Researcher: The target is small nuclear ribonucleoprotein E: MSGRVQKVMIPPINFIFKLLQQHTPVSIWLFEQTDIRLQGQIRGFDEFMNIVLDDAVQVDAKNNKRELGRILLKGDNITLIQAI

The starting minibinder is: SPNIELTFKKYPGLRELFGNLVKVGKQGLSEDEAVEKAKEFVREQAKKGKKKEIKEAIEYLKLLPEKMEDKDDPDIKEMRKLVDELLKEIDKQ

Here is the predicted structure of the unmutated complex.
Amino acid sequence: MSGRVQKVMIPPINFIFKLLQQHTPVSIWLFEQTDIRLQGQIRGFDEFMNIVLDDAVQVDAKNNKRELGRILLKGDNITLIQAI
Amino acid sequence: SPNIELTFKKYPGLRELFGNLVKVGKQGLSEDEAVEKAKEFVREQAKKGKKKEIKEAIEYLKLLPEKMEDKDDPDIKEMRKLVDELLKEIDKQ
Repeated sequence: MSGRVQKVMIPPINFIFKLLQQHTPVSIWLFEQTDIRLQGQIRGFDEFMNIVLDDAVQVDAKNNKRELGRILLKGDNITLIQAI
Repeated sequence: SPNIELTFKKYPGLRELFGNLVKVGKQGLSEDEAVEKAKEFVREQAKKGKKKEIKEAIEYLKLLPEKMEDKDDPDIKEMRKLVDELLKEIDKQ
């Protein structure tokens, strides 16, 4: 099998990736802005836990929703990632 | 409560530990080399006076296999091996 490379993360890292994506969508709680939460599908993340969220929706306390599309969340602003 | 939650506020070392594991996993290393890099990170956290904090994060990782939907996923065994190695390393510090 020649130069086809499917870059499979090593098993412990695959575990983390699978764990974060097994319950799509997720709800993400923000450190500085507690009046809203972001919901969506985790598409990817980096070593700073910056997260690409697909089909992102902003949800406020009254359950009003605003579609945001694909967004990047800075890891420093994330306090909790919760399955929904 | 949710099936899974990752709380960086309750476990302040957890984001750094996950981030390190992601970084190491993207370097194209063999599994043994990746484990050694993760141990180096744990040693560095201990040198910074964060031994208790990083140990609590590692112990939190120990609980996560129970939250996988596929209980037969072979990555669970590999994650448990990694956690055991990191606990041994931090306990030396």

Modeller: All structures and binding outcomes here are computed, not measured.

Researcher: The first trial is E78F. Binder Glu78, in helix 4, rests against target Pro11. Does the mutation improve affinity?

Modeller: No, predicted affinity is about steady, so the starting design stays. The phenylalanine reaches target Pro12 as well as Pro11, but that extra contact brings no evident benefit here.

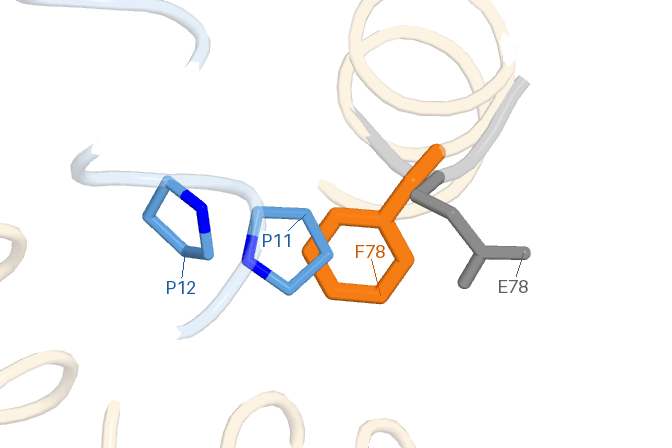
E78F beside target Pro11 and Pro12, with the old side chain gray, the new one orange and target residues blue. These views use one predicted model apiece and draw its polar contacts as dashes; the description keeps to bonds found in a majority of the models.

Researcher: Binder Leu6, in the strand, makes a backbone hydrogen bond with target Ile81. Is L6Y an upgrade or a downgrade?

Modeller: A predicted downgrade. The variant cannot be placed reliably on the target; tyrosine may be too bulky or polar for this position.

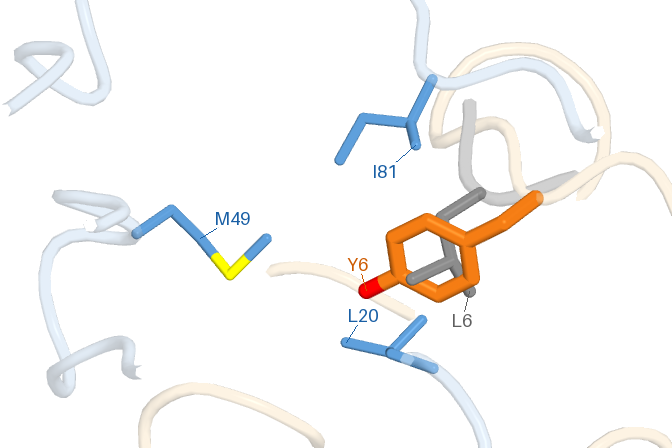
L6Y with target Leu20, Met49 and Ile81.

Researcher: Binder Asn3 grazes target His23, and binder Leu21 lies against target Ile16. Is N3Q with L21K a gain-of-binding variant?

Modeller: No, it is predicted to lose binding, and its placement is uncertain. A charge beside hydrophobic target Ile16 could be costly, though neither mutation is isolated.

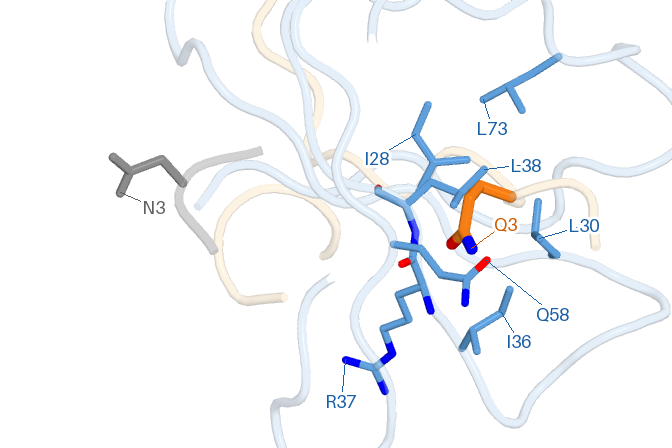
N3Q, laid onto the earlier design's pose, with target Ile28, Leu30 and Arg37.

Researcher: Binder Gly19 brushes target Glu47, while binder Pro65 meets target Phe15. Do G19F and P65L make a better binder than the best design so far?

Modeller: No, a poorer one in the prediction. No dependable bound arrangement emerges, so contacts cannot explain why.

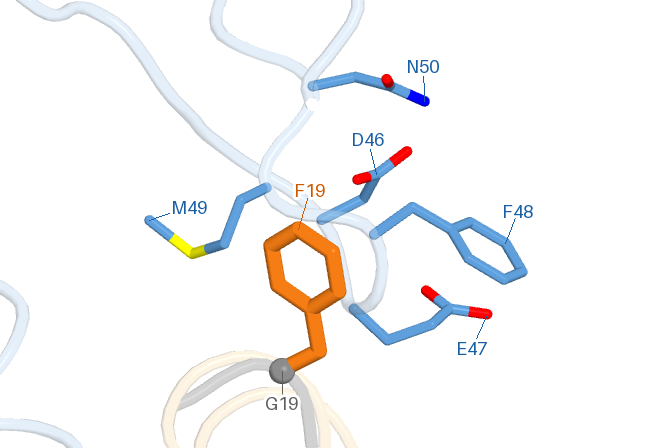
G19F, laid onto the earlier design's pose, with target Glu47, Phe48 and Met49.

Researcher: Binder Thr7, in the strand, only skims target Thr79 and Leu80. Would T7D tighten or loosen the grip?

Modeller: Tighten it greatly, as modelled, and T7D is carried forward. The aspartate settles against target Leu80, while binder Phe8 trades target Met49 for Ile81. The paired strands may sit better together, although these small shifts hardly explain so large a gain.

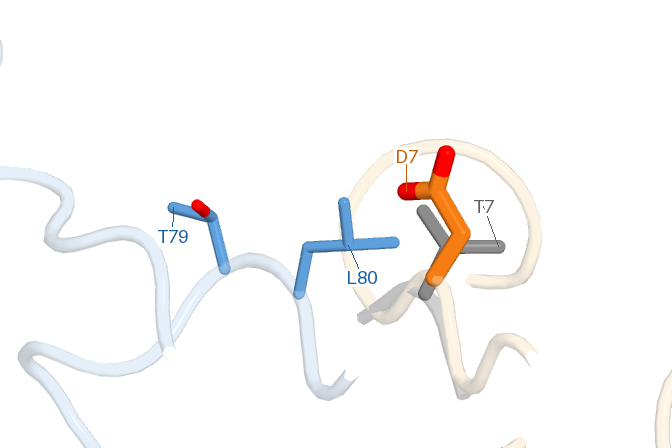
T7D with target Thr79 and Leu80.

Researcher: Binder Phe18, in helix 1, contacts target Ile16 and Met49; binder Ala34, in helix 2, contacts target Met9. Is F18L with A34I worse at binding than the best design so far?

Modeller: No, it is predicted to be better, and both mutations stay. The leucine keeps the same partners, and the isoleucine meets target Ile10. Leucine may fit the hydrophobic patch more comfortably, or isoleucine may bury more surface; their contributions cannot be separated.

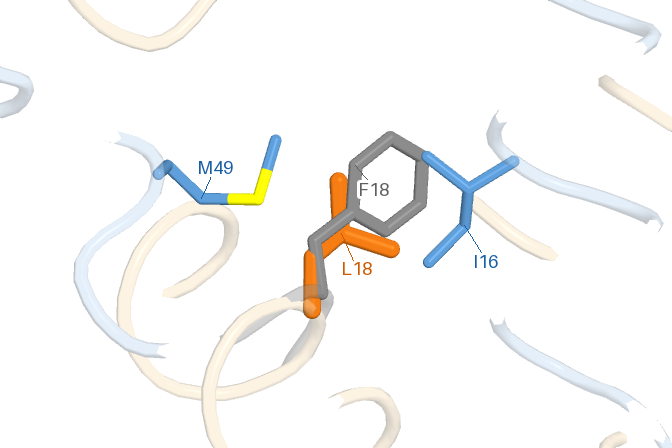
F18L with target Ile16 and Met49.

Researcher: Binder Glu69, in a loop, hydrogen-bonds through its backbone to target Gln22. Does E69L improve affinity?

Modeller: No, predicted affinity drops. The leucine finds no lasting contact with the target. Since the lost bond came from the backbone, the loop has probably shifted.

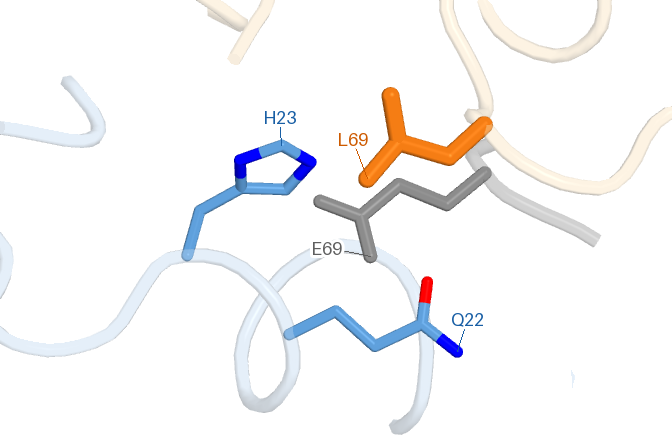
E69L with target Gln22 and His23.

Researcher: Binder Leu21, in helix 1, now just reaches target Pro12. Is L21F an upgrade or a downgrade?

Modeller: A computed downgrade. The ring contacts target Pro12 and Ile16, but binder Leu6 loses its packing against target Ile81, and binder Arg15 against target Asp76. The added bulk may unseat other parts of the interface.

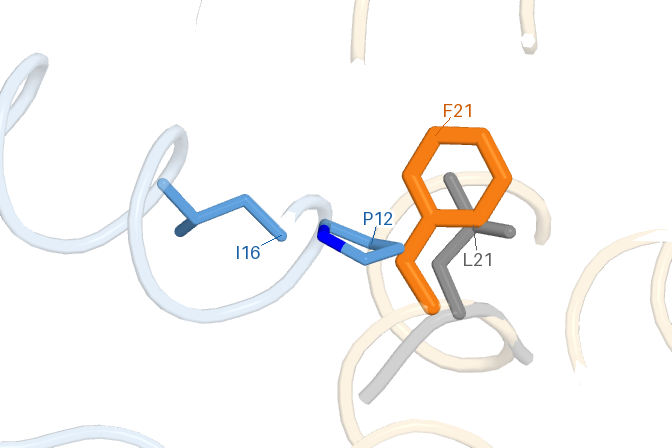
L21F with target Pro12 and Ile16.

Researcher: Binder Lys67, in helix 3, grazes target Gln22, and binder Glu78 still rests on target Pro11. Should K67T with E78F count as a gain of binding?

Modeller: Yes, it gains predicted binding, and both are carried forward. The threonine lightly contacts target Leu19 and Gln22, the phenylalanine covers target Pro11 and Pro12, and binder Glu5 gains a hydrogen bond to target Gln22. Aromatic rings suit proline surfaces, but E78F alone was neutral earlier, so the gain may depend on K67T or the intervening mutations.

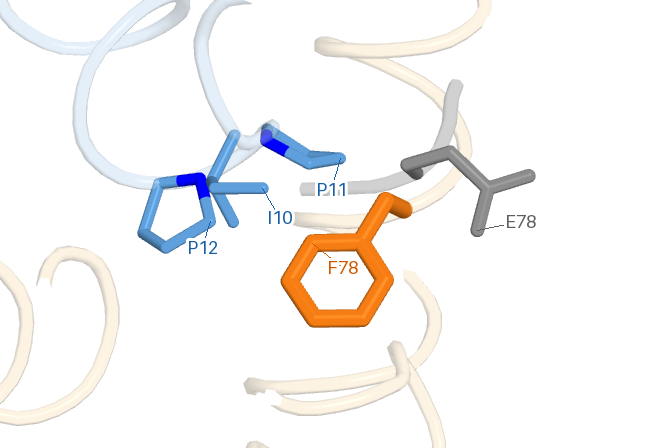
E78F with target Ile10, Pro11 and Pro12.

Researcher: Binder Glu5 hydrogen-bonds to target Gln22, His23 and the Ile81 backbone; binder Gly19 skims target Glu47 and Met49. Do E5Y and G19A give a better binder?

Modeller: No, a poorer one is predicted. The tyrosine keeps the backbone pairing, bonds to the target His23 backbone and spreads over target Val26 and Ile81 to Ala83, while the alanine adds little. Losing the bond to target Gln22 may outweigh the broader packing, though G19A could contribute.

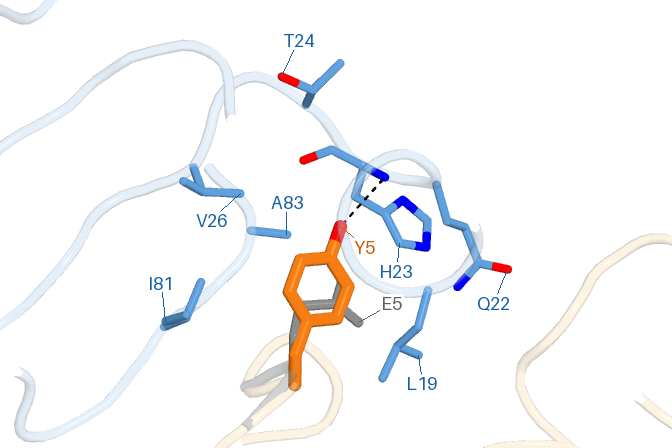
E5Y with target Gln22, His23, Val26 and Ile81.

Researcher: Binder Lys9 lies on target Phe31 and pairs with the target Thr79 backbone. Binder Asp75 touches target Pro11, hydrogen-bonds to target Asn14 and forms a salt bridge with target Lys18. Is K9R with D75Q worse at binding?

Modeller: Yes, far worse by prediction. The arginine keeps the backbone bond but leaves target Phe31. The glutamine still touches target Asn14 and Lys18 but, being neutral, forms no salt bridge. Either loss could matter.

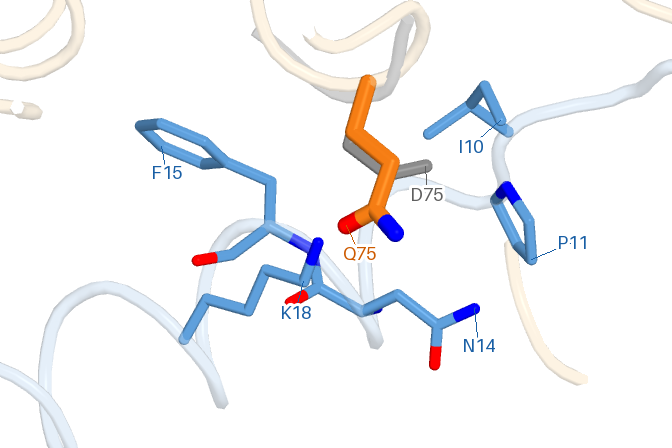
D75Q with target Asn14, Phe15 and Lys18.

Researcher: Binder Lys23 brushes target Glu47, and binder Phe78 covers target Pro11 and Pro12. Does K23I with F78Y improve affinity?

Modeller: No, computed affinity drops sharply. The isoleucine rests on target Glu47, and the tyrosine keeps the proline contacts. Removing a positive charge near glutamate may hurt. Farther away, binder Asn3 loses its backbone pairing with target Ala83, and binder Glu5 its bonds to target Gln22 and His23.

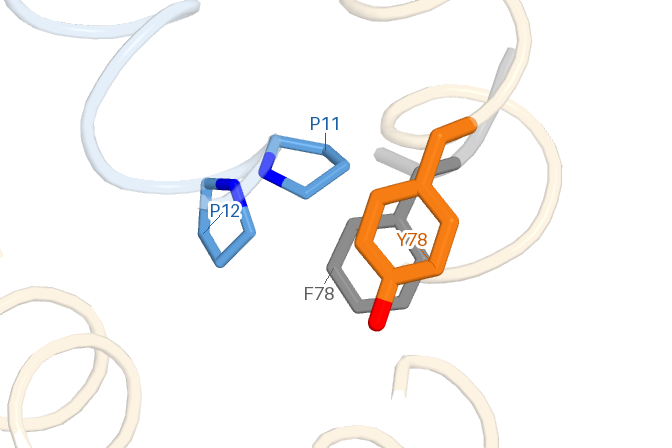
F78Y with target Pro11 and Pro12.

Researcher: Binder Val22 nestles among target Ile13, Phe45, Asp46 and Glu47, while binder Lys9 meets target Phe31 and Thr79. Would K9R with V22I tighten or loosen the grip?

Modeller: Loosen it greatly, in the model. The isoleucine adds target Ile16, but the arginine again leaves target Phe31. That repeat casts suspicion on K9R without clearing V22I.

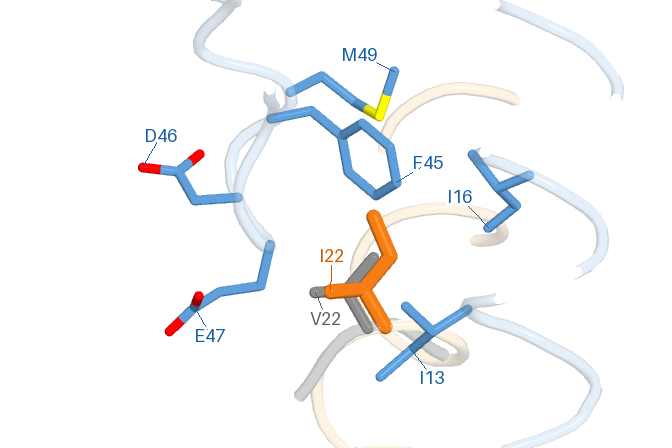
V22I with target Ile13, Ile16, Phe45 and Glu47.

Researcher: Binder Leu6 now sits against target Leu19 and Leu20, besides pairing with target Ile81. Is L6T an upgrade or a downgrade?

Modeller: A large predicted downgrade. Threonine keeps the backbone bond but loses the leucine contacts. Together with L6Y, this suggests a need for a medium-sized, nonpolar side chain.

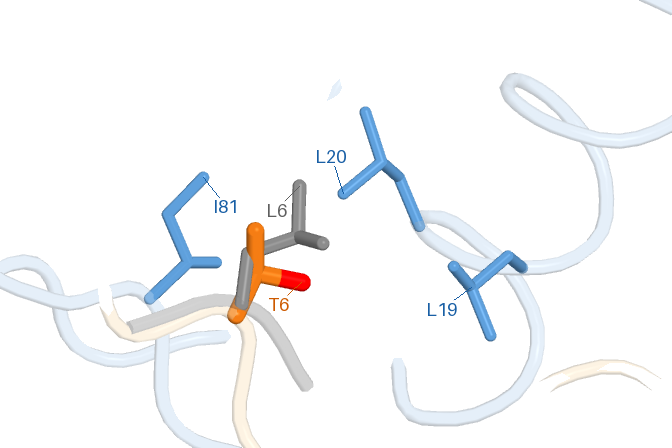
L6T with target Leu19, Leu20 and Ile81.

Researcher: Binder Asn3 hydrogen-bonds to the target Ala83 backbone, and binder Asp75 engages target Pro11, Asn14 and Lys18. Does N3H with D75P gain binding?

Modeller: No, predicted binding falls steeply. The histidine scarcely reaches target Ala83. The proline touches target Pro11, Asn14 and Phe15 but gives up the hydrogen bond and salt bridge. Lost polar contacts at either site could be responsible.

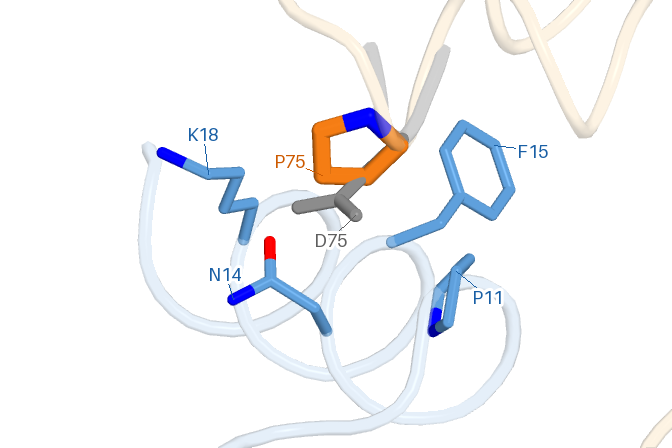
D75P with target Pro11, Asn14, Phe15 and Lys18.

Researcher: Binder Phe8 contacts target Ile78 and pairs with the target Thr79 backbone; binder Phe78 lies over target Pro11 and Pro12. Do F8S and F78I make a better binder?

Modeller: No, a far poorer one, as computed. The serine holds no stable contact, and the isoleucine retains only target Pro11. Removing the rings probably sacrifices hydrophobic burial, in unknown shares.

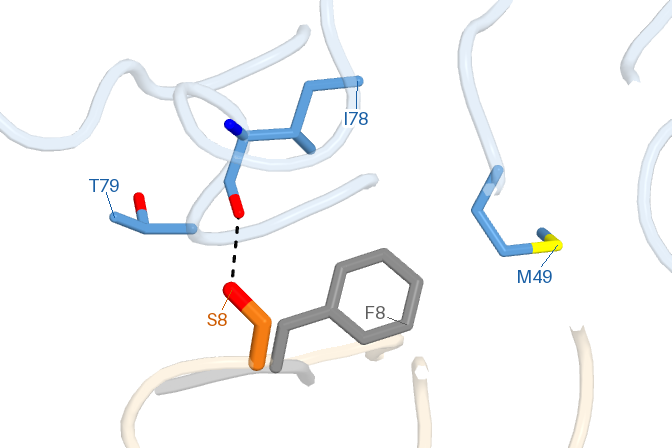
F8S with target Met49, Ile78 and Thr79.

Researcher: Binder Gly19 has only slight contact with target Glu47 and Met49, as does binder Ile76 with target Phe15. Would G19Y with I76W tighten or loosen the grip?

Modeller: The modelled grip is much looser. The tyrosine lies against target Glu47 and Phe48, and the tryptophan against target Phe15, but binder Asn3 loses packing and backbone pairing with target Ala83. The large rings may push the binder out of position.

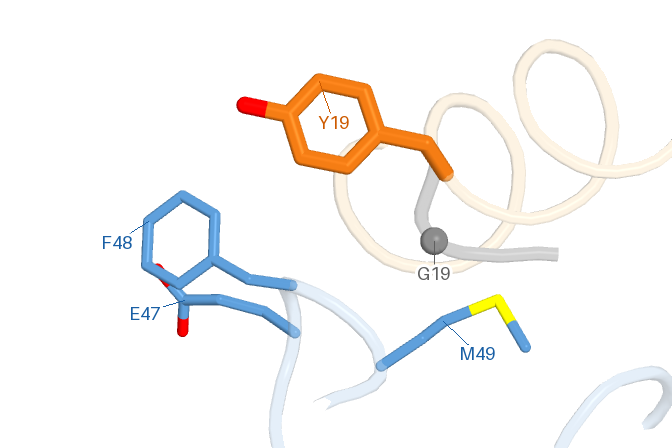
G19Y with target Glu47, Phe48 and Met49.

Researcher: Binder Lys23 grazes target Glu47, while binder Asp75 bonds to target Asn14 and Lys18. Is K23M with D75G worse at binding than the best design so far?

Modeller: Yes, it is predicted to be far worse. The methionine contacts target Glu47, while the glycine merely brushes target Pro11. The salt bridge is gone again, and glycine may destabilize helix 4, though K23M could share the blame.

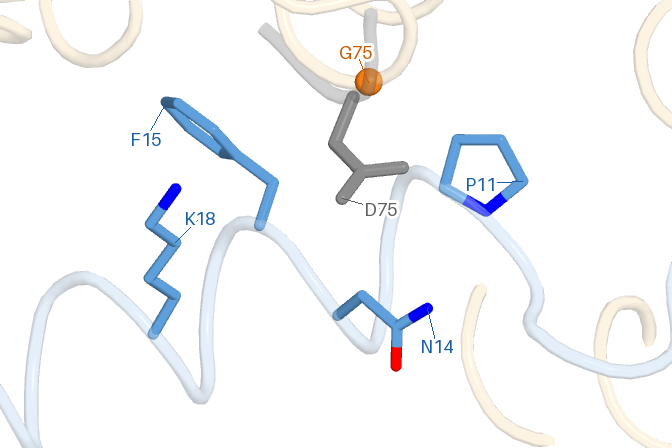
D75G with target Pro11, Asn14 and Lys18.

Researcher: Binder Lys9, in the loop after the strand, contacts target Phe31 and the Thr79 backbone. Does K9N alone improve affinity?

Modeller: No, predicted affinity drops a long way. Asparagine touches target Thr79 but loses the backbone bond and target Phe31. Since arginine also misses that ring, lysine's long, unbranched chain may fit particularly well.

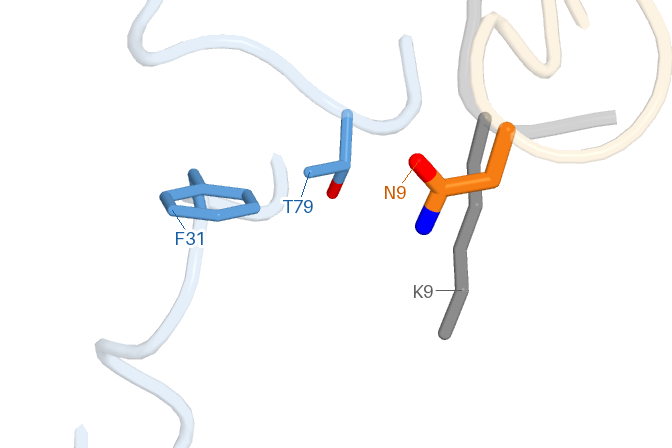
K9N with target Phe31 and Thr79.

Researcher: Which design is best overall?

Modeller: The one carrying T7D, F18L, A34I, K67T and E78F, predicted to bind far better than the start, with a confidently modelled interface: SPNIELDFKKYPGLRELLGNLVKVGKQGLSEDEIVEKAKEFVREQAKKGKKKEIKEAIEYLKLLPETMEDKDDPDIKFMRKLVDELLKEIDKQ

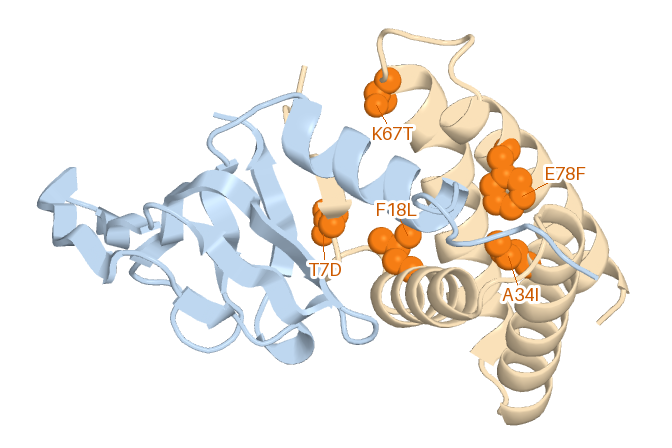
The whole final complex, with the target pale blue, the binder pale orange and side chains that differ from the start as orange spheres.

Researcher: What does this target want from a binder?

Modeller: The predictions favor backbone pairing along target Thr79 to Ala83, supported by well-fitted side chains. On the binder, that means aspartate at 7 beside target Leu80, leucine at 6 against target Leu19 and Leu20, lysine at 9 on target Phe31, and probably phenylalanine at 8. Hydrogen bonds from binder Asn3 to target Ala83, and from binder Glu5 to target Gln22, disappear in most of the large predicted losses.

On the helices, where the evidence comes mostly from paired mutations, they favor aliphatic side chains at binder positions 18, 22 and 34, facing the hydrophobic surface of target Pro12, Ile13, Ile16 and Met49. They also favor binder Phe78 over target Pro11 and Pro12, and a negative charge at binder position 75 for target Lys18.

They disfavor large rings at binder positions 5, 6, 19 and 21, leucine at 69, and possibly removing the charge at 23. Several of those variants add local contacts yet are predicted to bind less well, so extra packing seems useful only when the rest of the interface stays seated.